Student: The surface this nanobody covers is mostly a stretch of strand, with neighbouring loops, on an NAD/NADP transhydrogenase alpha subunit-like protein from Azospirillum.

The target sequence is: MKTFILSDDAMGRPSAVLPAPTTTFTIVLSPGQAKMAPVPTGARVVLFSASAPFWARIGETAAVPTADVLDGNGPEANPVARALEGASLIGLAAASACAVSLSFYR

The starting nanobody is: QVQLQESGGGLVQAGESLRLSCAASGGTFSNYVMGWFRQAPGKEREFVASITPSGDGQYAMDFVKGRFTISRDNSKNTLYLQMNSLKPEDTAVYYCAAVRSLVLDNGPSGYDYWGQGTQVTVSS

Computed backbone of the complex, before any changes:
Amino acid sequence: MKTFILSDDAMGRPSAVLPAPTTTFTIVLSPGQAKMAPVPTGARVVLFSASAPFWARIGETAAVPTADVLDGNGPEANPVARALEGASLIGLAAASACAVSLSFYR
Amino acid sequence: QVQLQESGGGLVQAGESLRLSCAASGGTFSNYVMGWFRQAPGKEREFVASITPSGDGQYAMDFVKGRFTISRDNSKNTLYLQMNSLKPEDTAVYYCAAVRSLVLDNGPSGYDYWGQGTQVTVSS
């Protein structure tokens, strides 16, 4: 698992890019399915990429919303990158068939 | 290779509680994601809750959230479902399920081993 830091440029200065991930999980969701993916030991950051729209929650179960969620605990639609803050699981859900790639950094 | 046997079902009145148990044998229980499913007459088997091998993480469906609690005791090779505030619509056969995995699945296809089921009947 690589550290979540920017790659250096040719002058040894931080660039605008991350190194390619080496610790990647793929979670396959059928329509309306929900799963929780494990967080590997030592991971501090997760990057998301998916083949279709999905909903996520760090450390909690996720579901496809069917009504307004105004209590502040709604799932995120299509998050890109999140700090894990010690969470051991990531909740994922999708209304349609979806493969979610999870890339982990230290 | 793991064998599962549910117990603790029965007839109860609405608002009462039951605790289901699932005894596991024939494998290393602590390597398995465990889940509870239920099947009412004329319906498909429905996901209730699941728990990670260590017990650190758990997932339950919204229709039971706050009423049912999944737990496990790896020293006794036993899975539990504590069912509180039971309603007539909770009447079903409850099944214990297992898979050698780290991913919690809400679908029956995600589980390889099944118990025989225990009947829970909630009268009004």

Tutor: Every structure and verdict here is computed rather than measured, resting on how predicted interfaces score. Numbering is sequential, with no antibody scheme. The binder's CDR3 loop lies along target Q33 to M36, with backbone hydrogen bonds from L104 to M36 and from N106 to A34. In CDR2, binder Y59 meets target M36 and T61. Each candidate is compared with the working design, the best so far.

Student: Binder L102 only grazes target P38. Would L102->F tighten or loosen the grip?

Tutor: Loosen it, the prediction says. The nanobody no longer settles into a convincing position, perhaps because a rigid ring fits poorly at this edge.

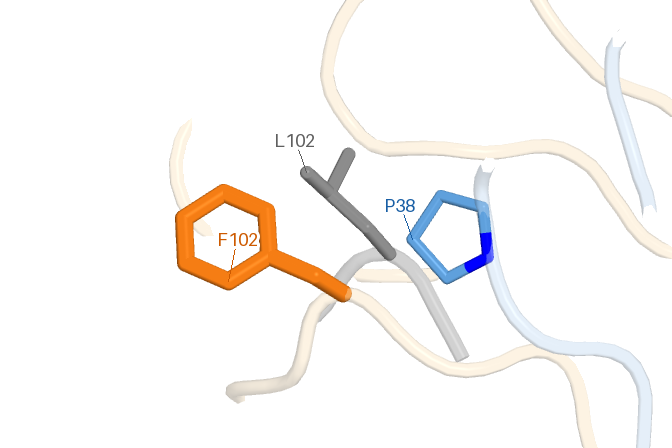
L102->F beside target P38, with the old side chain gray, the new one orange and target residues blue. Dashes in these pictures mark polar contacts in a single prediction; some don't hold up in repeat predictions, and the text doesn't count them.

Student: Binder V103 rests against target K35. Suppose we try L102->G + V103->P. Is that an upgrade?

Tutor: More of a wash, as modelled, so neither stays. G102 still brushes P38, while P103 touches K35 and target I27. The leucine side chain seems dispensable, at least in this pairing.

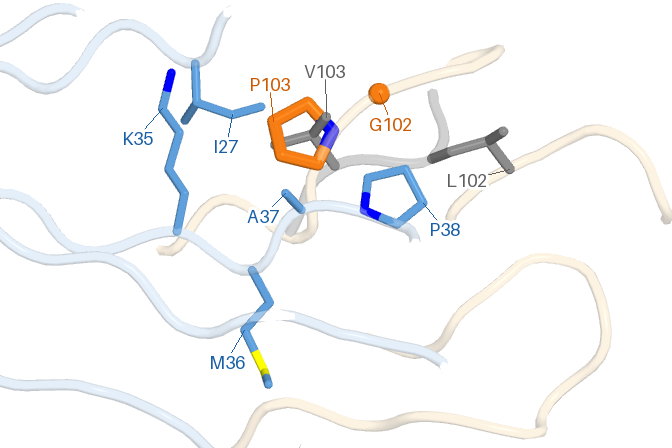
L102->G + V103->P with target I27, K35 and P38.

Student: Binder D105 hydrogen-bonds to target Q33 and lies against K35. Is the D105->P variant a poorer binder?

Tutor: Yes, it is predicted to be poorer, with no reliable docking. Proline cannot supply aspartate's polar side chain, and it may also constrain the backbone between the two residues that pair with the strand.

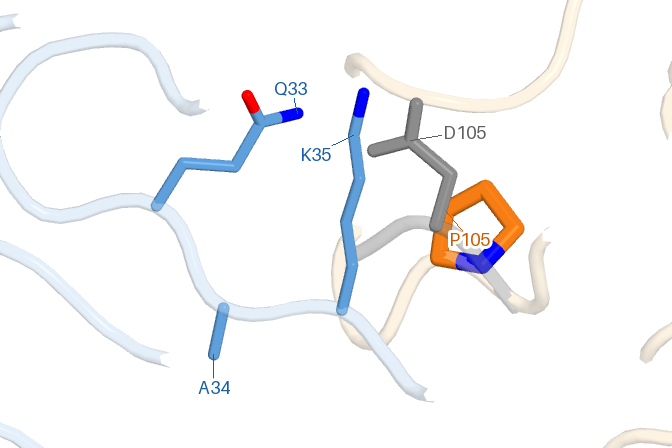
D105->P with target Q33, A34 and K35.

Student: Binder Y59 touches target M36 and T61, and L104 both leans on M36 and bonds to its backbone. Does Y59->M + L104->I make a weaker or stronger partner?

Tutor: Stronger, it appears from the model, and this becomes the working design. M59 keeps tyrosine's contacts and adds target A34 and K35. I104 retains the backbone bond but packs less against M36. Flexible methionine may follow the strand better, though this pair alone cannot assign the credit.

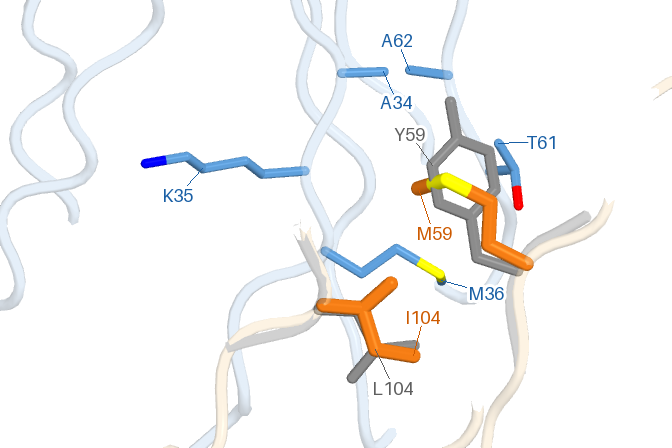
Y59->M + L104->I with target A34, K35, M36 and T61.

Student: Binder L102 now sits against target P38, and D105 still engages Q33 and K35. Can L102->Y + D105->Y be regarded as beneficial?

Tutor: No, the computed effect is strongly detrimental, and the placement becomes uncertain. A ring at 102 and the loss of aspartate could each contribute.

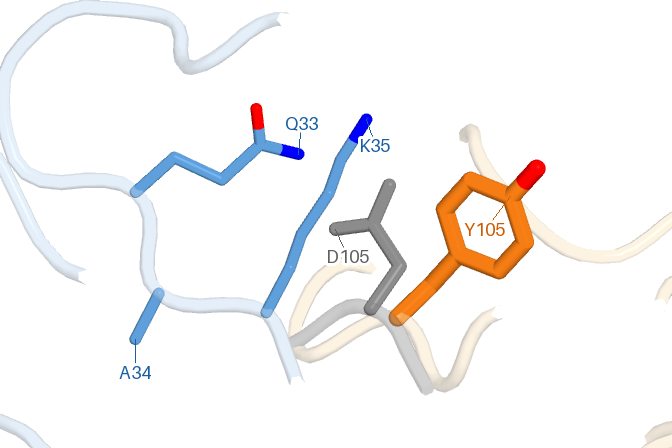
The D105->Y replacement with target Q33, A34 and K35.

Student: At that same contact with target P38, would L102->M tighten or loosen the hold?

Tutor: Neither, by the prediction, so leucine stays. Methionine meets P38 too, and one pliable hydrophobic chain seems as good as another there.

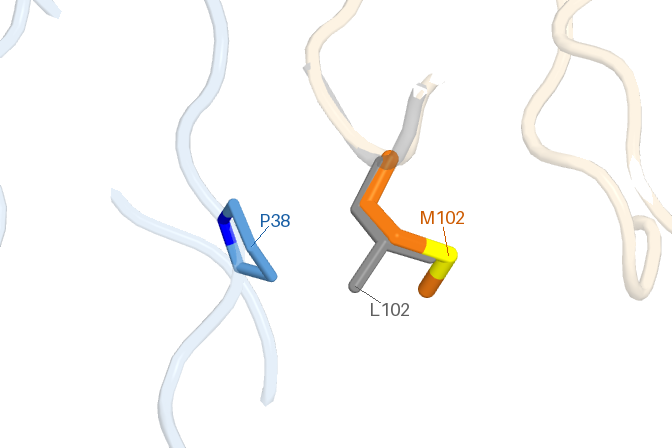
L102->M beside target P38.

Student: Binder I104 pairs with the backbone of target M36. N106 lies against A34, with a backbone-to-backbone bond and a further hydrogen bond to that residue's backbone. Would I104->L + N106->Q be an upgrade?

Tutor: No, it is modelled as a wash, and we keep neither. L104 regains packing against M36, while Q106 keeps the backbone pairing but loses the further bond. A gain and a loss may be cancelling.

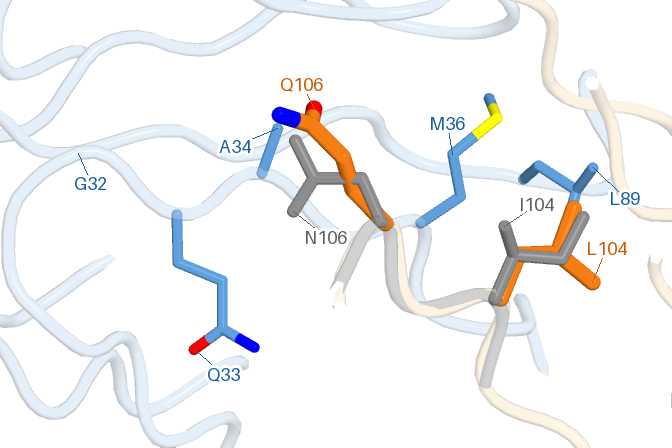
I104->L + N106->Q with target Q33, A34 and M36.

Student: Binder D105 and N106 together cover target Q33 to K35. Is D105->P + N106->D a poorer binder?

Tutor: Yes, far poorer in the prediction, with no trustworthy arrangement. Moving the acid one position along apparently does not make up for proline at 105, though the effect of N106->D alone is unknown.

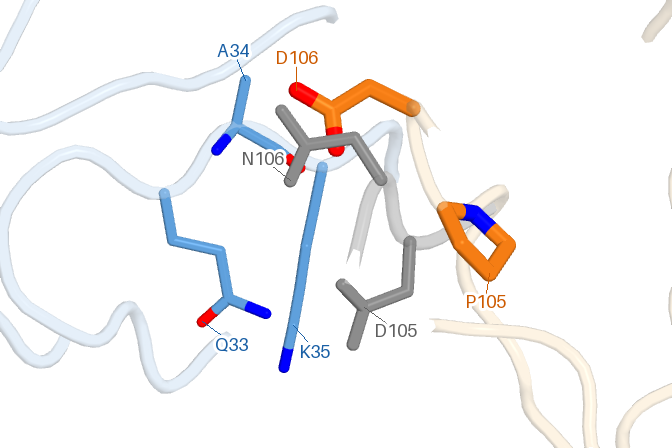
D105->P + N106->D with target Q33, A34 and K35.

Student: Binder V103 and D105 both touch target K35, and D105 bonds to Q33. Is V103->T + D105->L weaker or stronger?

Tutor: Much weaker, the model suggests, and it finds no dependable fit. Threonine makes a hydrophobic contact more polar, while leucine removes a hydrogen-bonding group. Either could hurt, but the earlier results cast suspicion on 105.

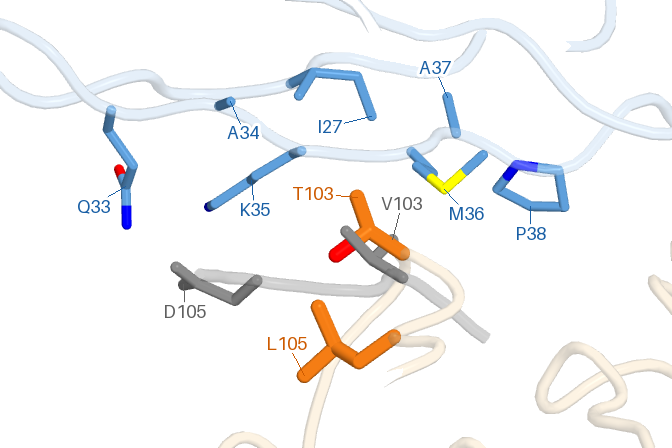
V103->T + D105->L with target Q33, K35 and neighbouring residues.

Student: In CDR2, binder G57 just skims target L89. Is G57->R beneficial for engagement?

Tutor: No, it is predicted to be severely detrimental, leaving the binding position unresolved. There may be little room for a side chain, or the loop may need a backbone shape that glycine adopts easily.

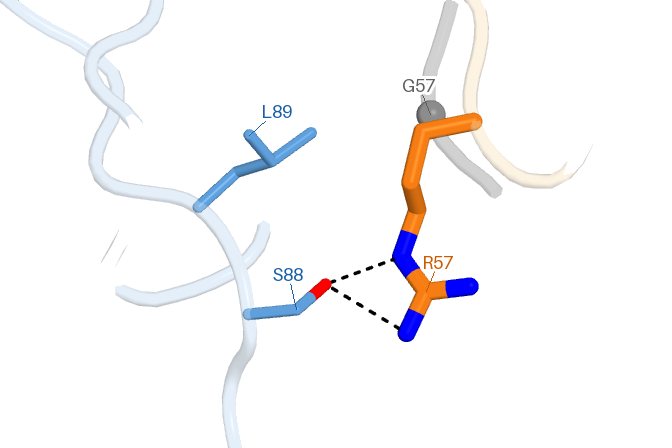
G57->R near target S88 and L89.

Student: Binder G107 has no lasting contact with the target. Would G107->Y tighten or loosen the grip?

Tutor: Tighten it greatly, according to the prediction, so it joins the working design. Y107 hydrogen-bonds to the backbone of target P31 and lies against G32 and Q33. It probably helps by extending the interface onto a loop that glycine leaves unused.

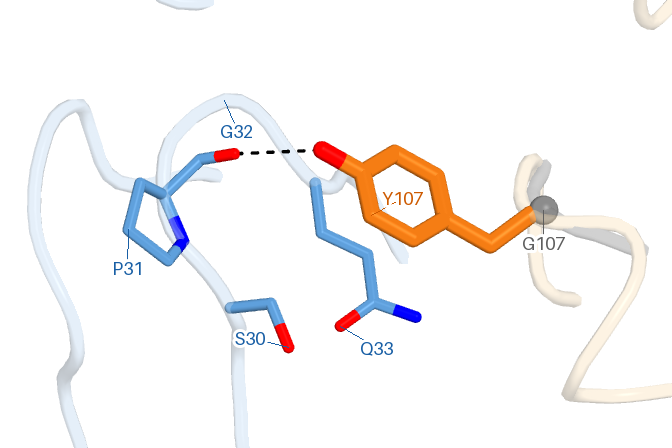
G107->Y with target S30, P31, G32 and Q33.

Student: With binder Y107 spanning target P31 to Q33, suppose we swap in Y107->S. Is that an upgrade?

Tutor: No, a computed downgrade. Serine touches Q33 but loses G32 and the bond to P31. It keeps a hydroxyl, yet presumably lacks the ring's reach and surface.

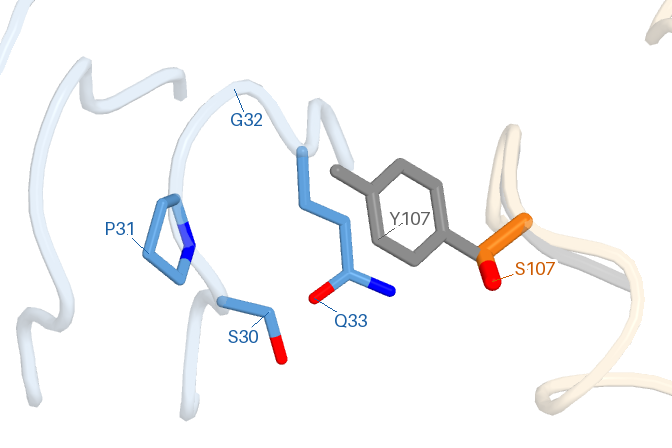
Y107->S with target S30, P31, G32 and Q33.

Student: Binder G57 is close to target L89, and V103 is against K35. Is G57->V + V103->I a poorer binder?

Tutor: Yes, it is expected to be much poorer. I103 keeps K35, but CDR2 contacts shift. V57 brushes target M36 and T61, binder Q58 also meets those residues, and D56 meets L89. Meanwhile binder T52 loses L89, and M59 loses A34 and K35. That points toward the glycine replacement, without isolating it.

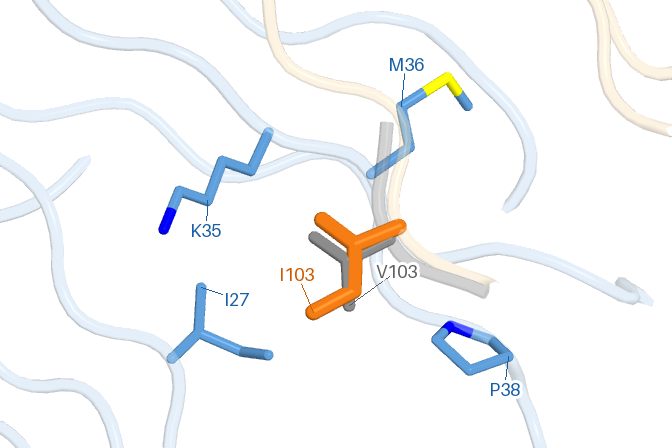
The V103->I replacement with target I27, K35, M36 and P38.

Student: In the current model, binder I104 both touches target M36 and pairs with its backbone. Does I104->L alone give a weaker or stronger partner?

Tutor: Stronger, as predicted, and the working design takes it. Leucine makes the same kinds of contact, so these do not readily explain the gain. Binder N106 now also touches target Q33, suggesting a subtle reseating of the loop. It also implies that methionine drives the earlier gain from Y59->M + L104->I.

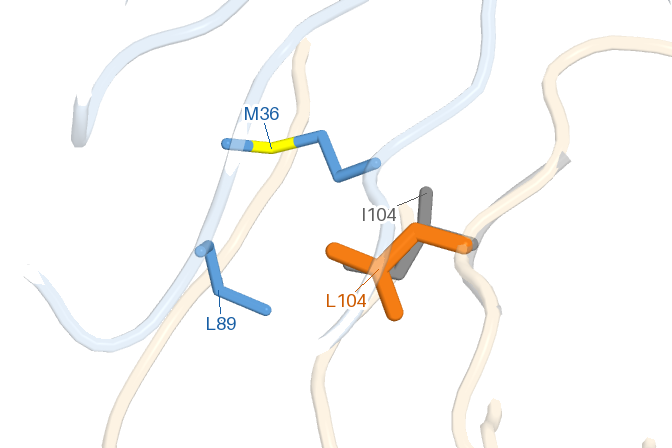
I104->L with target M36 and L89.

Student: Binder D105 still bonds to target Q33 and rests on K35. Is D105->L beneficial by itself?

Tutor: No, it is modelled as highly detrimental, and no credible complex emerges. Leucine is near aspartate in size, so the polar group probably matters. It supplies the bond to Q33, and its negative charge may suit the nearby lysine.

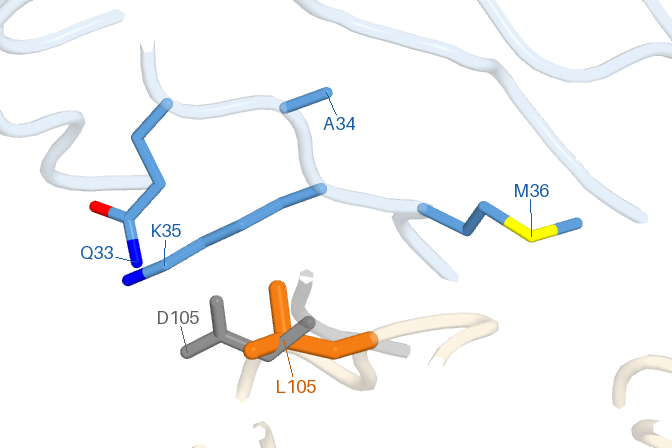
D105->L with target Q33, A34, K35 and M36.

Student: Binder L102 touches target P38, and L104 holds M36 through packing and backbone pairing. Would L102->R + L104->V tighten or loosen the grip?

Tutor: Neither, the calculation suggests, so both leucines stay. R102 still meets P38, and V104 keeps the backbone bond without the packing. Binder D56 gains a hydrogen bond to target S88 and V103 reaches I27, while N106 loses Q33. These shifts may balance out.

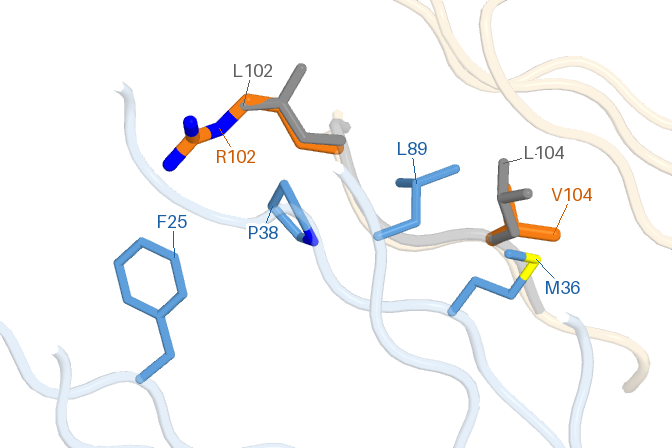
L102->R + L104->V with target F25, M36, P38 and L89.

Student: Binder N106 touches target Q33 and A34 and hydrogen-bonds to the A34 backbone. Would N106->Q alone be an upgrade?

Tutor: No, a predicted downgrade. Glutamine keeps the A34 bonds this time but loses contact with Q33, although binder Y107 gains a bond to the Q33 backbone. The longer amide may fit less snugly, which would agree with its offsetting I104->L earlier.

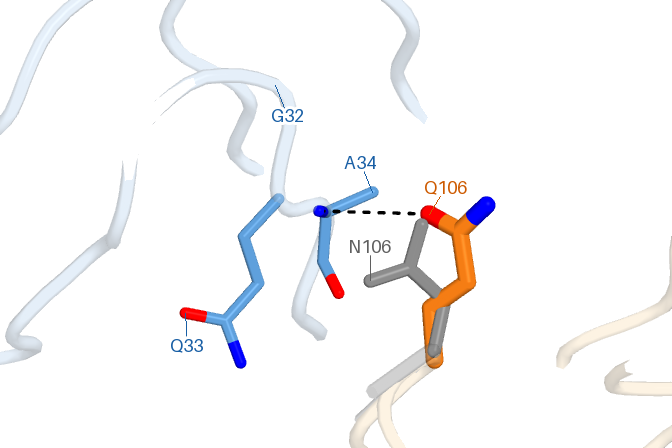
N106->Q with target G32, Q33 and A34.

Student: Binder M59 covers target A34, K35, M36 and T61. Y107 lies against S30, G32 and Q33 and bonds to P31. Is M59->Y + Y107->R a poorer binder?

Tutor: Yes, far poorer as computed. Y59 gives up A34 and K35. R107 keeps Q33 and the P31 bond but loses S30 and G32, and binder N106 loses Q33. Packing thins at both sites, so the blame may be shared.

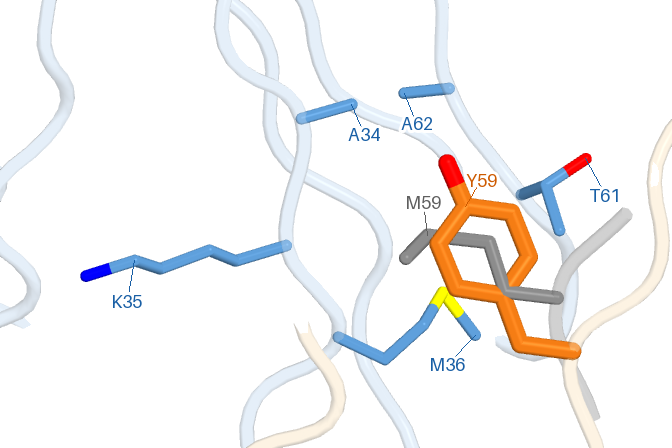
The M59->Y replacement with target A34, K35, M36 and T61.

Student: Given binder M59's contacts with target A34 to M36 and T61, is M59->W weaker or stronger?

Tutor: Weaker, it appears from the prediction. Tryptophan touches the same residues, but binder N106 loses target Q33. The contacts explain little, though the bulky ring might nudge CDR3.

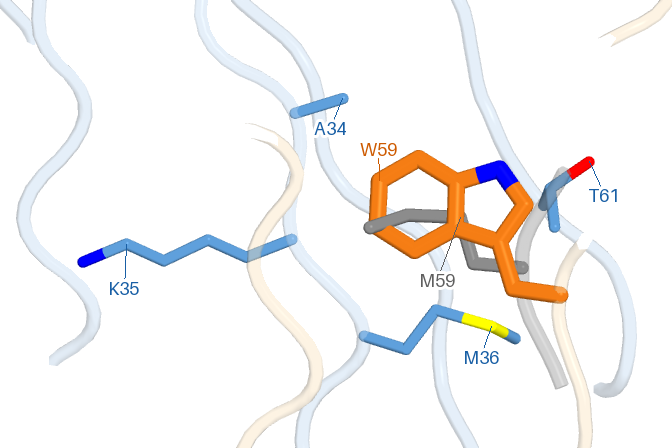
M59->W with target A34, K35, M36 and T61.

Student: Which design comes out best overall?

Tutor: The one carrying Y59->M + G107->Y, with leucine restored at 104. It is predicted to bind far better than the start, with a confidently modelled interface.

Its sequence is: QVQLQESGGGLVQAGESLRLSCAASGGTFSNYVMGWFRQAPGKEREFVASITPSGDGQMAMDFVKGRFTISRDNSKNTLYLQMNSLKPEDTAVYYCAAVRSLVLDNYPSGYDYWGQGTQVTVSS

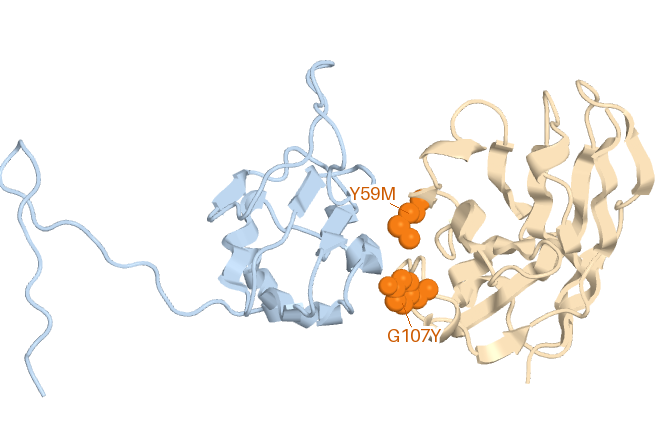
The final complex, with the target pale blue, the binder pale orange and the side chains that differ from the start as orange spheres.

Student: So what does this target want from a binder?

Tutor: The predictions favor a CDR3 that pairs backbones with the target strand, with leucine at binder 104 against M36 and the short amide of N106 against A34. Between them they favor aspartate at 105, facing Q33 and K35, since every candidate lacking it loses a reliable fit. Tyrosine at 107 covers the target from S30 to Q33 and brings the largest predicted gain. In CDR2, flexible methionine at 59 lies across A34 to M36 and T61, while T52 meets L89.

Valine at 103 serves against K35, and 102 is fairly forgiving beside P38. The predictions disfavor aromatic rings at 102 or 59, giving up glycine at 57, lengthening 106, shrinking 107 and, most consistently, replacing D105.